Designing a nanobody against a Brachyspira DUF4325 domain-containing protein

The target is a DUF4325 domain-containing protein from Brachyspira, possibly a single domain of it: MKLVKKYIVLYKDFSPSPFGRYRTDSDVSGEVFREDCLIPSLNKYDKITINLDKLDGIGPSFWDEAFAGLIIHKNYTLDEINKKIQFECSDDKFLIKYIKSFMEKASNLVKK

The starting nanobody, numbered sequentially like the target, is: EVQLVESGGGLVQAGGSLRLSCVASGITISTRIMAWYRQPPGNERDWVATIVGTTTNYADSVKGRFTVSRDNAKNTLYLQMNSLEPEDTATYYCWDFRLDIWGQGTLVTVSS

Folding the sequences together gives this model.
Amino acid sequence: MKLVKKYIVLYKDFSPSPFGRYRTDSDVSGEVFREDCLIPSLNKYDKITINLDKLDGIGPSFWDEAFAGLIIHKNYTLDEINKKIQFECSDDKFLIKYIKSFMEKASNLVKK
Amino acid sequence: EVQLVESGGGLVQAGGSLRLSCVASGITISTRIMAWYRQPPGNERDWVATIVGTTTNYADSVKGRFTVSRDNAKNTLYLQMNSLEPEDTATYYCWDFRLDIWGQGTLVTVSS
């Protein structure tokens, strides 16, 4: 039985400036966020809201590994992710679309 | 059964220091994302600090004064609080991200 909702504030629950792709790159890399935050939360909760406010200079490798990595490495479909994960960002109106573009690209690749 | 037990609170004069401890049982904290929160009297819980691996981040109100660390051999999370101010008066809680569990809290009272 899953709990209903979890609210994640990336800035304080993880890092204000996550960086890198793999665990060997940093403690706050995309792989770390995917494996230690996203997956446990997706397993325990029906829906997750991720607040992206106050982030500073996050590179594409982080977003790609954390979120597109759900599709590439963890067998999620884009439809499952869209149902389970909601993004919030009030201080960068293009960031959500940017993150979603990595997932859309990954979804197209695995469809073949 | 997983438990987090805070201790080290007490009464201290402004300008003083305290170290809070959070002893974990039922989990090994070395790889966990953990945080300190505080609840001032009559207010909601406020975020204080987070540790991911060895990477830490802090609320602006405590940067430079508070330090979070962990001792993996003792399975204990610490919060070193220096230059305490009356506004730091609160019940302090430790929190585990993955299980979304809290300790019972430890009261810190800072007198002027």

All structures and mutation effects here are computer predictions, not measurements.

Problem: True or false: F97L, in CDR3, is predicted to cost the starting nanobody some of its binding.

Solution: True, predicted binding is lost. The binder's F97 hydrogen-bonds through its backbone to target K6 and rests against target K6, I8, D13 and C37. Leucine keeps the bond but packs only against D13 and C37. Elsewhere, binder D100 loses its salt bridge to K6, while binder Y37 gains a hydrogen bond to D13. Leucine probably fills less of this site than a broad aromatic ring does. The starting design remains the current lead.

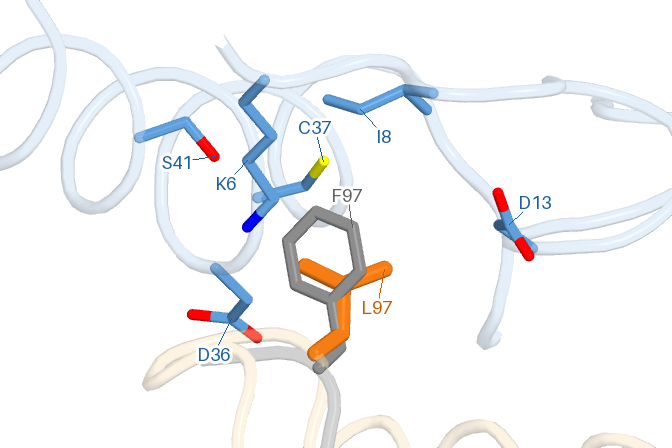
F97L beside target K6, I8, D13 and C37, with the old side chain gray, the new one orange and target residues blue. Here and below, any dashes link polar atoms that lie close in one sampled model; the text goes by what most predictions agree on, which may be fewer bonds.

Problem: Give a verdict on T55I in CDR2 plus F97V in CDR3: tighter, looser or the same predicted binding?

Solution: Much looser, with no reliable modelled complex. In the current lead, binder T55 hydrogen-bonds to target D27 through both backbone and side chain, and touches target V28. Isoleucine lacks threonine's hydroxyl, and valine is much smaller than the ring it replaces at 97. Either could be responsible, and both are dropped.

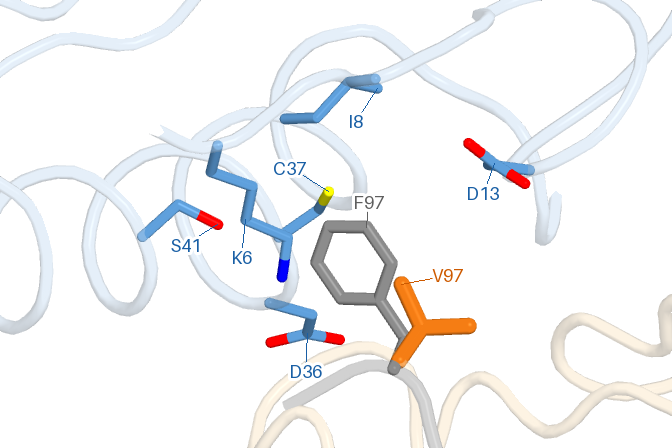
F97V among target K6, I8, D13 and C37.

Problem: Does G53P with T54W, both in CDR2, compromise predicted binding relative to the current lead?

Solution: Yes, severely, and no convincing pose emerges. Binder G53 only grazes target D27, but T54 bonds to that loop aspartate through backbone and side chain. Tryptophan replaces a small hydroxyl-bearing group with a bulky ring, and proline restricts the backbone. Either might spoil the fit around D27.

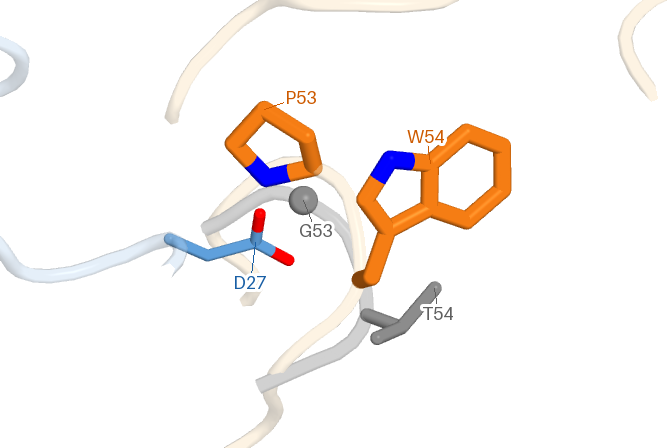
G53P and T54W next to target D27.

Problem: True or false: I33V in CDR1 with Y58M in CDR2 would cost the binder some predicted binding.

Solution: False; it is predicted to gain binding. Binder I33 touches target F14, whereas the shorter valine touches both F14 and C37. Position 58 has no lasting target contact as either residue. Hydrogen bonds also appear from the binder's framework, Y37 to target D13 and W47 to the backbone of target K12, although F97 stops packing against K6. Valine may let the surfaces settle closer, but the credit belongs to the pair. Both mutations enter the current lead.

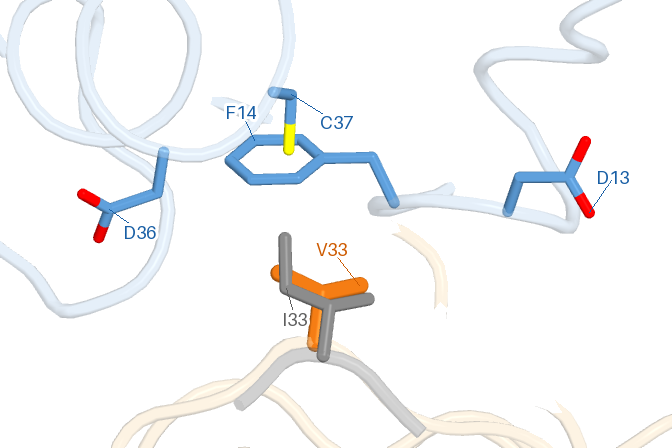
I33V near target F14 and C37.

Problem: What is the verdict on F97A in CDR3: is predicted binding tighter, looser or unchanged?

Solution: Far looser, and the binder can no longer be placed reliably. Alanine removes the ring that lies against target I8, D13 and C37. It still has the backbone groups needed to bond with target K6, which suggests that this bond is not enough without the side chain's packing.

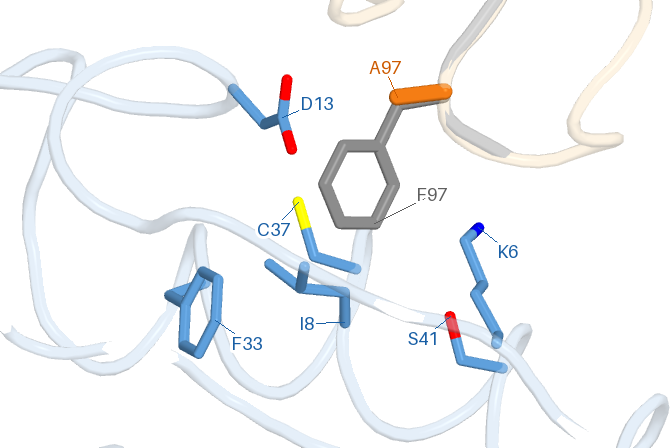
F97A overlaid on the earlier design's pose, with target K6, I8, D13 and C37.

Problem: Does N57M, in CDR2, weaken predicted binding compared with the current lead?

Solution: Yes, greatly, leaving no trustworthy pose. Binder N57 sits against target P16. Methionine might seem a natural partner for a nonpolar proline, but it is longer and lacks asparagine's amide. The site may need a compact polar residue, though the P16 contact alone does not explain so large a loss.

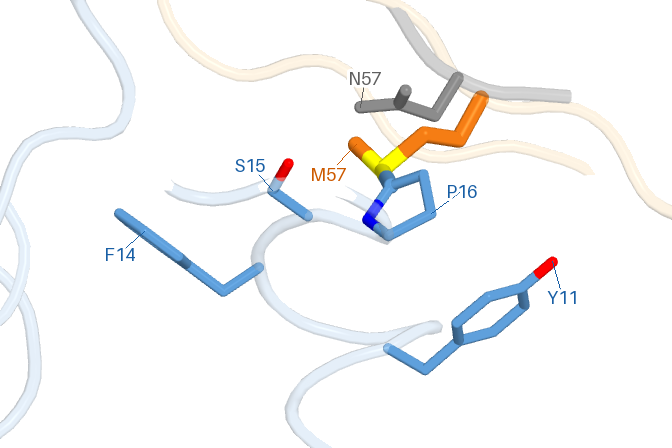
N57M near target Y11, F14 and P16.

Problem: True or false: R98S, in CDR3, is expected to cost the binder some of its hold on the target.

Solution: False; the predicted hold improves. Arginine and serine both rest on P40 in a target helix, so the contacts do not explain the gain. Perhaps serine provides the same packing without a long, flexible, charged side chain to accommodate. R98S joins I33V and Y58M in the current lead.

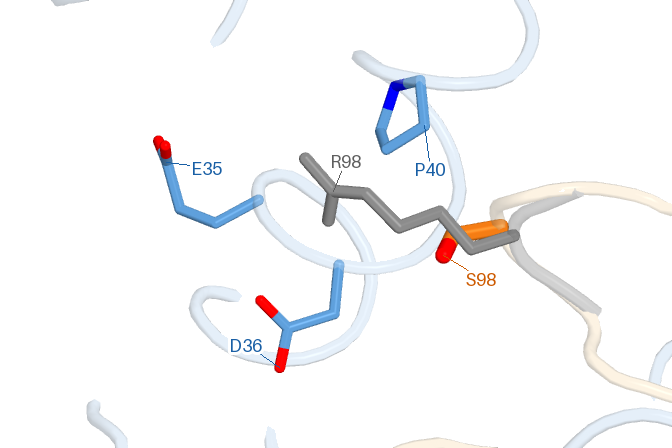
R98S beside target D36 and P40.

Problem: Give a verdict on V33I in CDR1 with S98G in CDR3: tighter, looser or the same in the prediction?

Solution: Predicted to be much looser. Back as isoleucine, binder position 33 keeps target F14 but loses C37. Glycine at 98 gives up target P40 and only brushes K44. Binder D100 also stops packing against target Y45, while F97 regains its packing on K6. Lost packing and a more flexible CDR3 could both contribute, so neither mutation can be singled out.

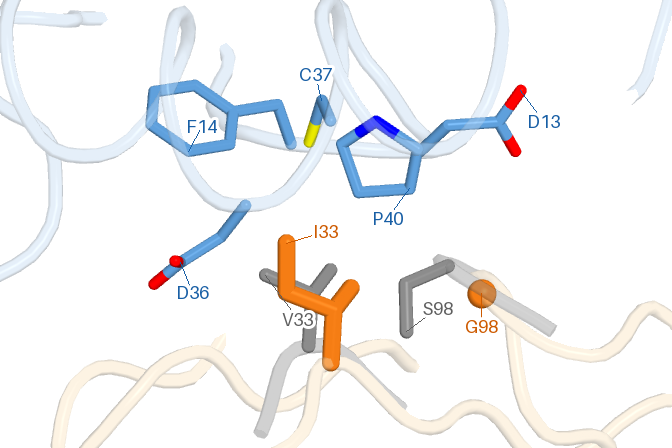
V33I and S98G with target F14, C37 and P40.

Problem: Does F97T, in CDR3, compromise the current lead's predicted binding?

Solution: Yes, badly, and the model finds no dependable arrangement. Threonine is short and partly polar, so it probably cannot span target I8, D13 and C37 as phenylalanine does. As with leucine and alanine, the result fits a need for a large nonpolar surface here.

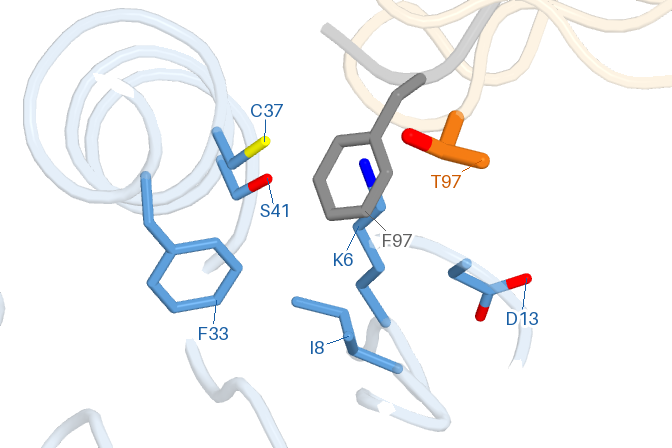
F97T placed on the earlier design's pose, among target K6, I8, D13 and C37.

Problem: True or false: W95R, in CDR3, would reduce predicted binding.

Solution: True, the predicted loss is large. Binder W95 lies against target D13. Arginine could in principle pair with that aspartate, yet it makes no persistent target contact. Binder V33 also loses target F14, and the framework hydrogen bonds from Y37 and W47 disappear. Binder F97 adds packing on target K6, and S98 adds bonds to K6 and the backbone of D36, without making up the difference. The tryptophan ring may help seat the binder against the target's K12 to F14 stretch.

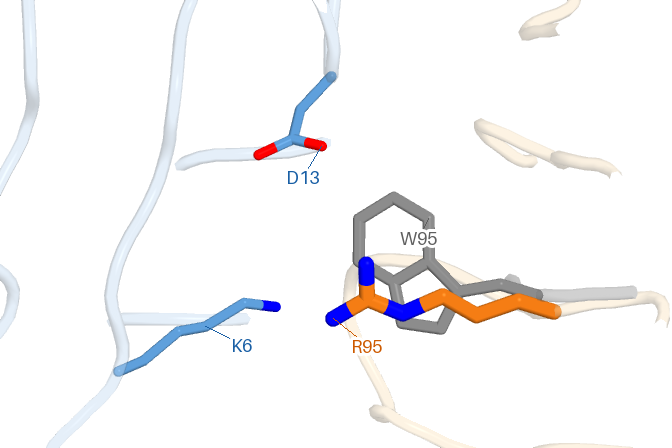
W95R near target K6 and D13.

Problem: What is the verdict on S98T in CDR3: tighter, looser or equal predicted binding?

Solution: Much looser, by prediction. Threonine keeps serine's contact with target P40 and even adds a hydrogen bond to the backbone of target D36, so the contacts do not account for the drop. Since the much larger arginine is tolerated here, size alone is an unlikely cause. Branching close to the backbone may suit this loop poorly.

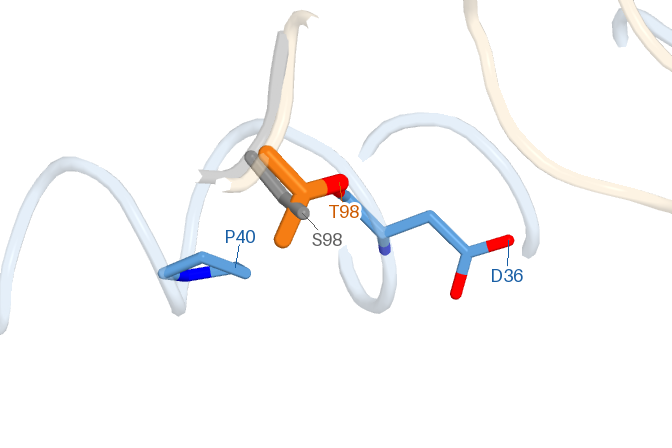
S98T beside target D36 and P40.

Problem: Does F97E, in CDR3, compromise predicted binding relative to the current lead?

Solution: Yes, heavily, with no credible complex. Glutamate puts a negative charge where the ring meets target I8, D13 and C37. Repulsion from D13 could add to the cost, but uncharged replacements also fare poorly, so losing the ring is the simpler explanation.

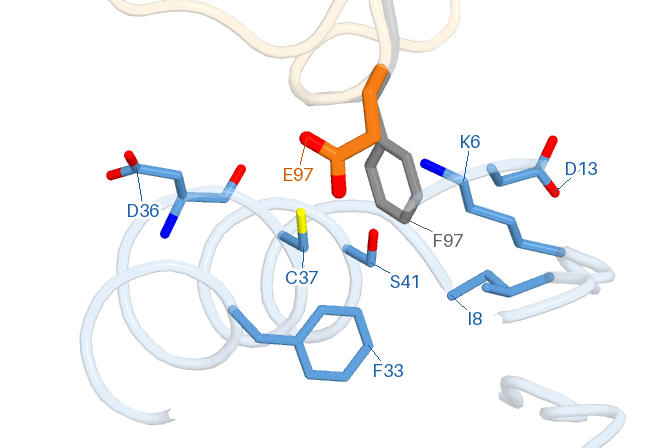
F97E superimposed on the earlier design's pose, with target K6, I8, D13 and C37.

Problem: True or false: D100S, in CDR3, is predicted to cost the binder some binding.

Solution: True, a great deal of predicted binding is lost. Binder D100 packs against target K6 and Y45 and hydrogen-bonds to Y45. Serine bonds to both residues but packs against neither. Aspartate's fuller shape, and perhaps its negative charge beside the lysine, seem to offer something that a small hydroxyl cannot.

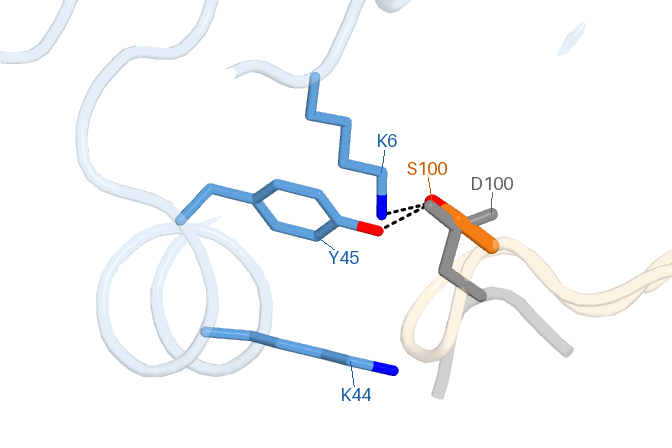
D100S near target K6, K44 and Y45.

Problem: Give a verdict on G53A in CDR2 with D100E in CDR3: is modelled binding tighter, looser or the same?

Solution: Far looser in the model, despite attractive local contacts. Alanine rests on target D27, which glycine hardly reaches. Glutamate forms a salt bridge with target K6 and keeps the bond to Y45, though not the packing against it. Binder F97 gains contact with K6, but V33 loses target F14, and both Y37 and W95 lose target D13. Either enlarged residue may shift the binder off the middle of the site.

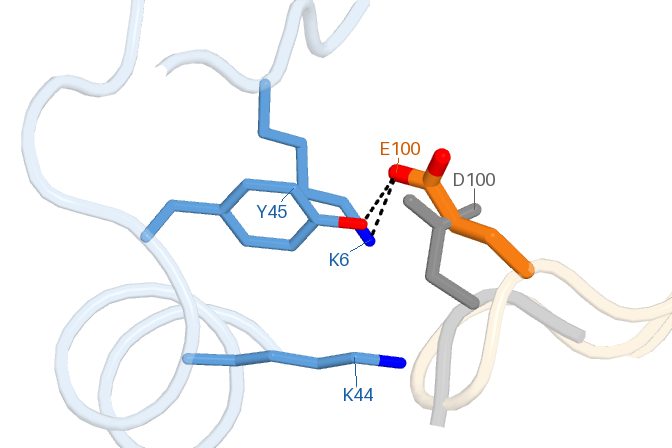
D100E beside target K6, K44 and Y45.

Problem: Does W95K with D100Y, both in CDR3, undermine predicted binding?

Solution: Yes, drastically, and the pose becomes uncertain. Lysine removes the binder's ring from target D13, while tyrosine puts a bulky neutral group where aspartate meets target K6 and Y45. Other single mutations at each position already do badly, so both changes are plausible causes.

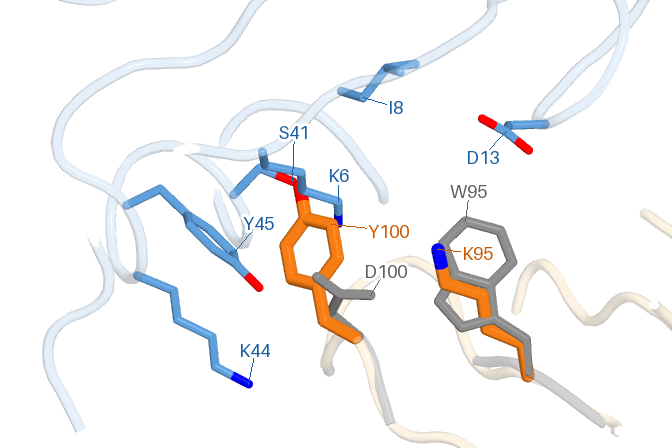
W95K and D100Y laid onto the earlier design's pose, with target K6, D13 and Y45.

Problem: True or false: V52I with G53I, both in CDR2, would cost the binder some predicted binding.

Solution: True, predicted binding falls sharply. Binder V52 packs against target F14 and V28, whereas isoleucine keeps F14 but trades V28 for D27. I53 also presses on D27, and binder V33 loses F14. The added nonpolar bulk may crowd this acidic target loop, though the mutations' separate effects are unknown.

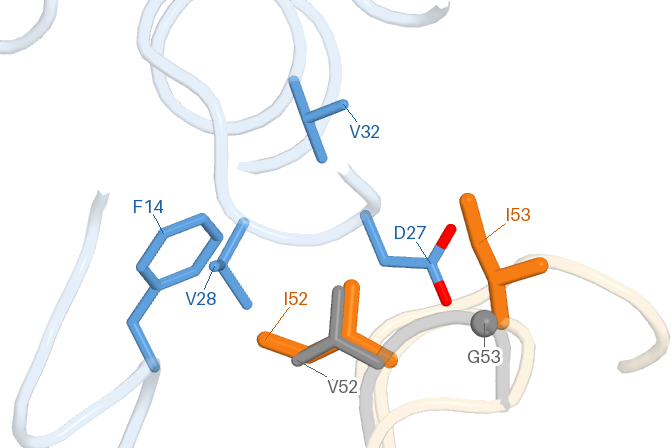
V52I and G53I near target F14, D27 and V28.

The best design carries I33V, Y58M and R98S. It has a confidently modelled interface and is predicted to bind far better than the start: EVQLVESGGGLVQAGGSLRLSCVASGITISTRVMAWYRQPPGNERDWVATIVGTTTNMADSVKGRFTVSRDNAKNTLYLQMNSLEPEDTATYYCWDFSLDIWGQGTLVTVSS

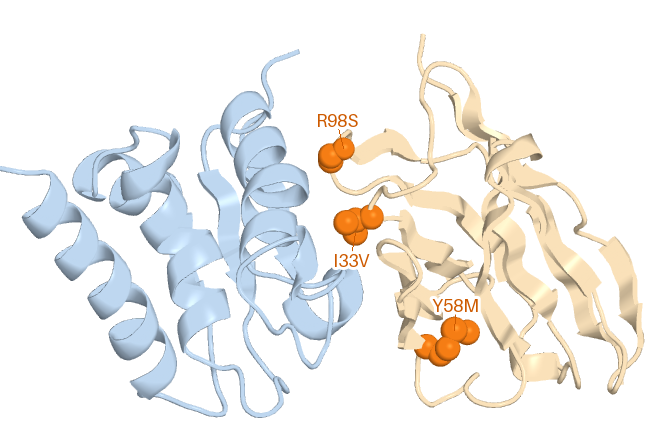
The whole final complex, with the target pale blue, the binder pale orange and the side chains that differ from the start as orange spheres.

For this target, the predictions favor aromatic rings in the binder's CDR3: F97 across target I8, D13 and C37, and W95 against D13. Nearby, they prefer serine at 98 on target P40 and aspartate at 100 against target K6 and Y45, with the backbones of 97 and 99 bonding to target K6 and K44.

The favored design covers target F14 with small nonpolar valines at 33 and 52, the former adopted together with M58. It keeps glycine at 53, threonines at 54 and 55 to bond with target D27, and asparagine at 57 to meet target P16 and the backbone of Y11. Binder Y37 bonds to target D13, and W47 and T50 to the backbone of K12.

The predictions argue against shrinking or charging the aromatic positions and, less certainly because most of those mutations come in pairs, against adding bulk to CDR2. They also give little reason to chase an extra hydrogen bond or salt bridge, especially when packing around target D13 and F14 is given up for it.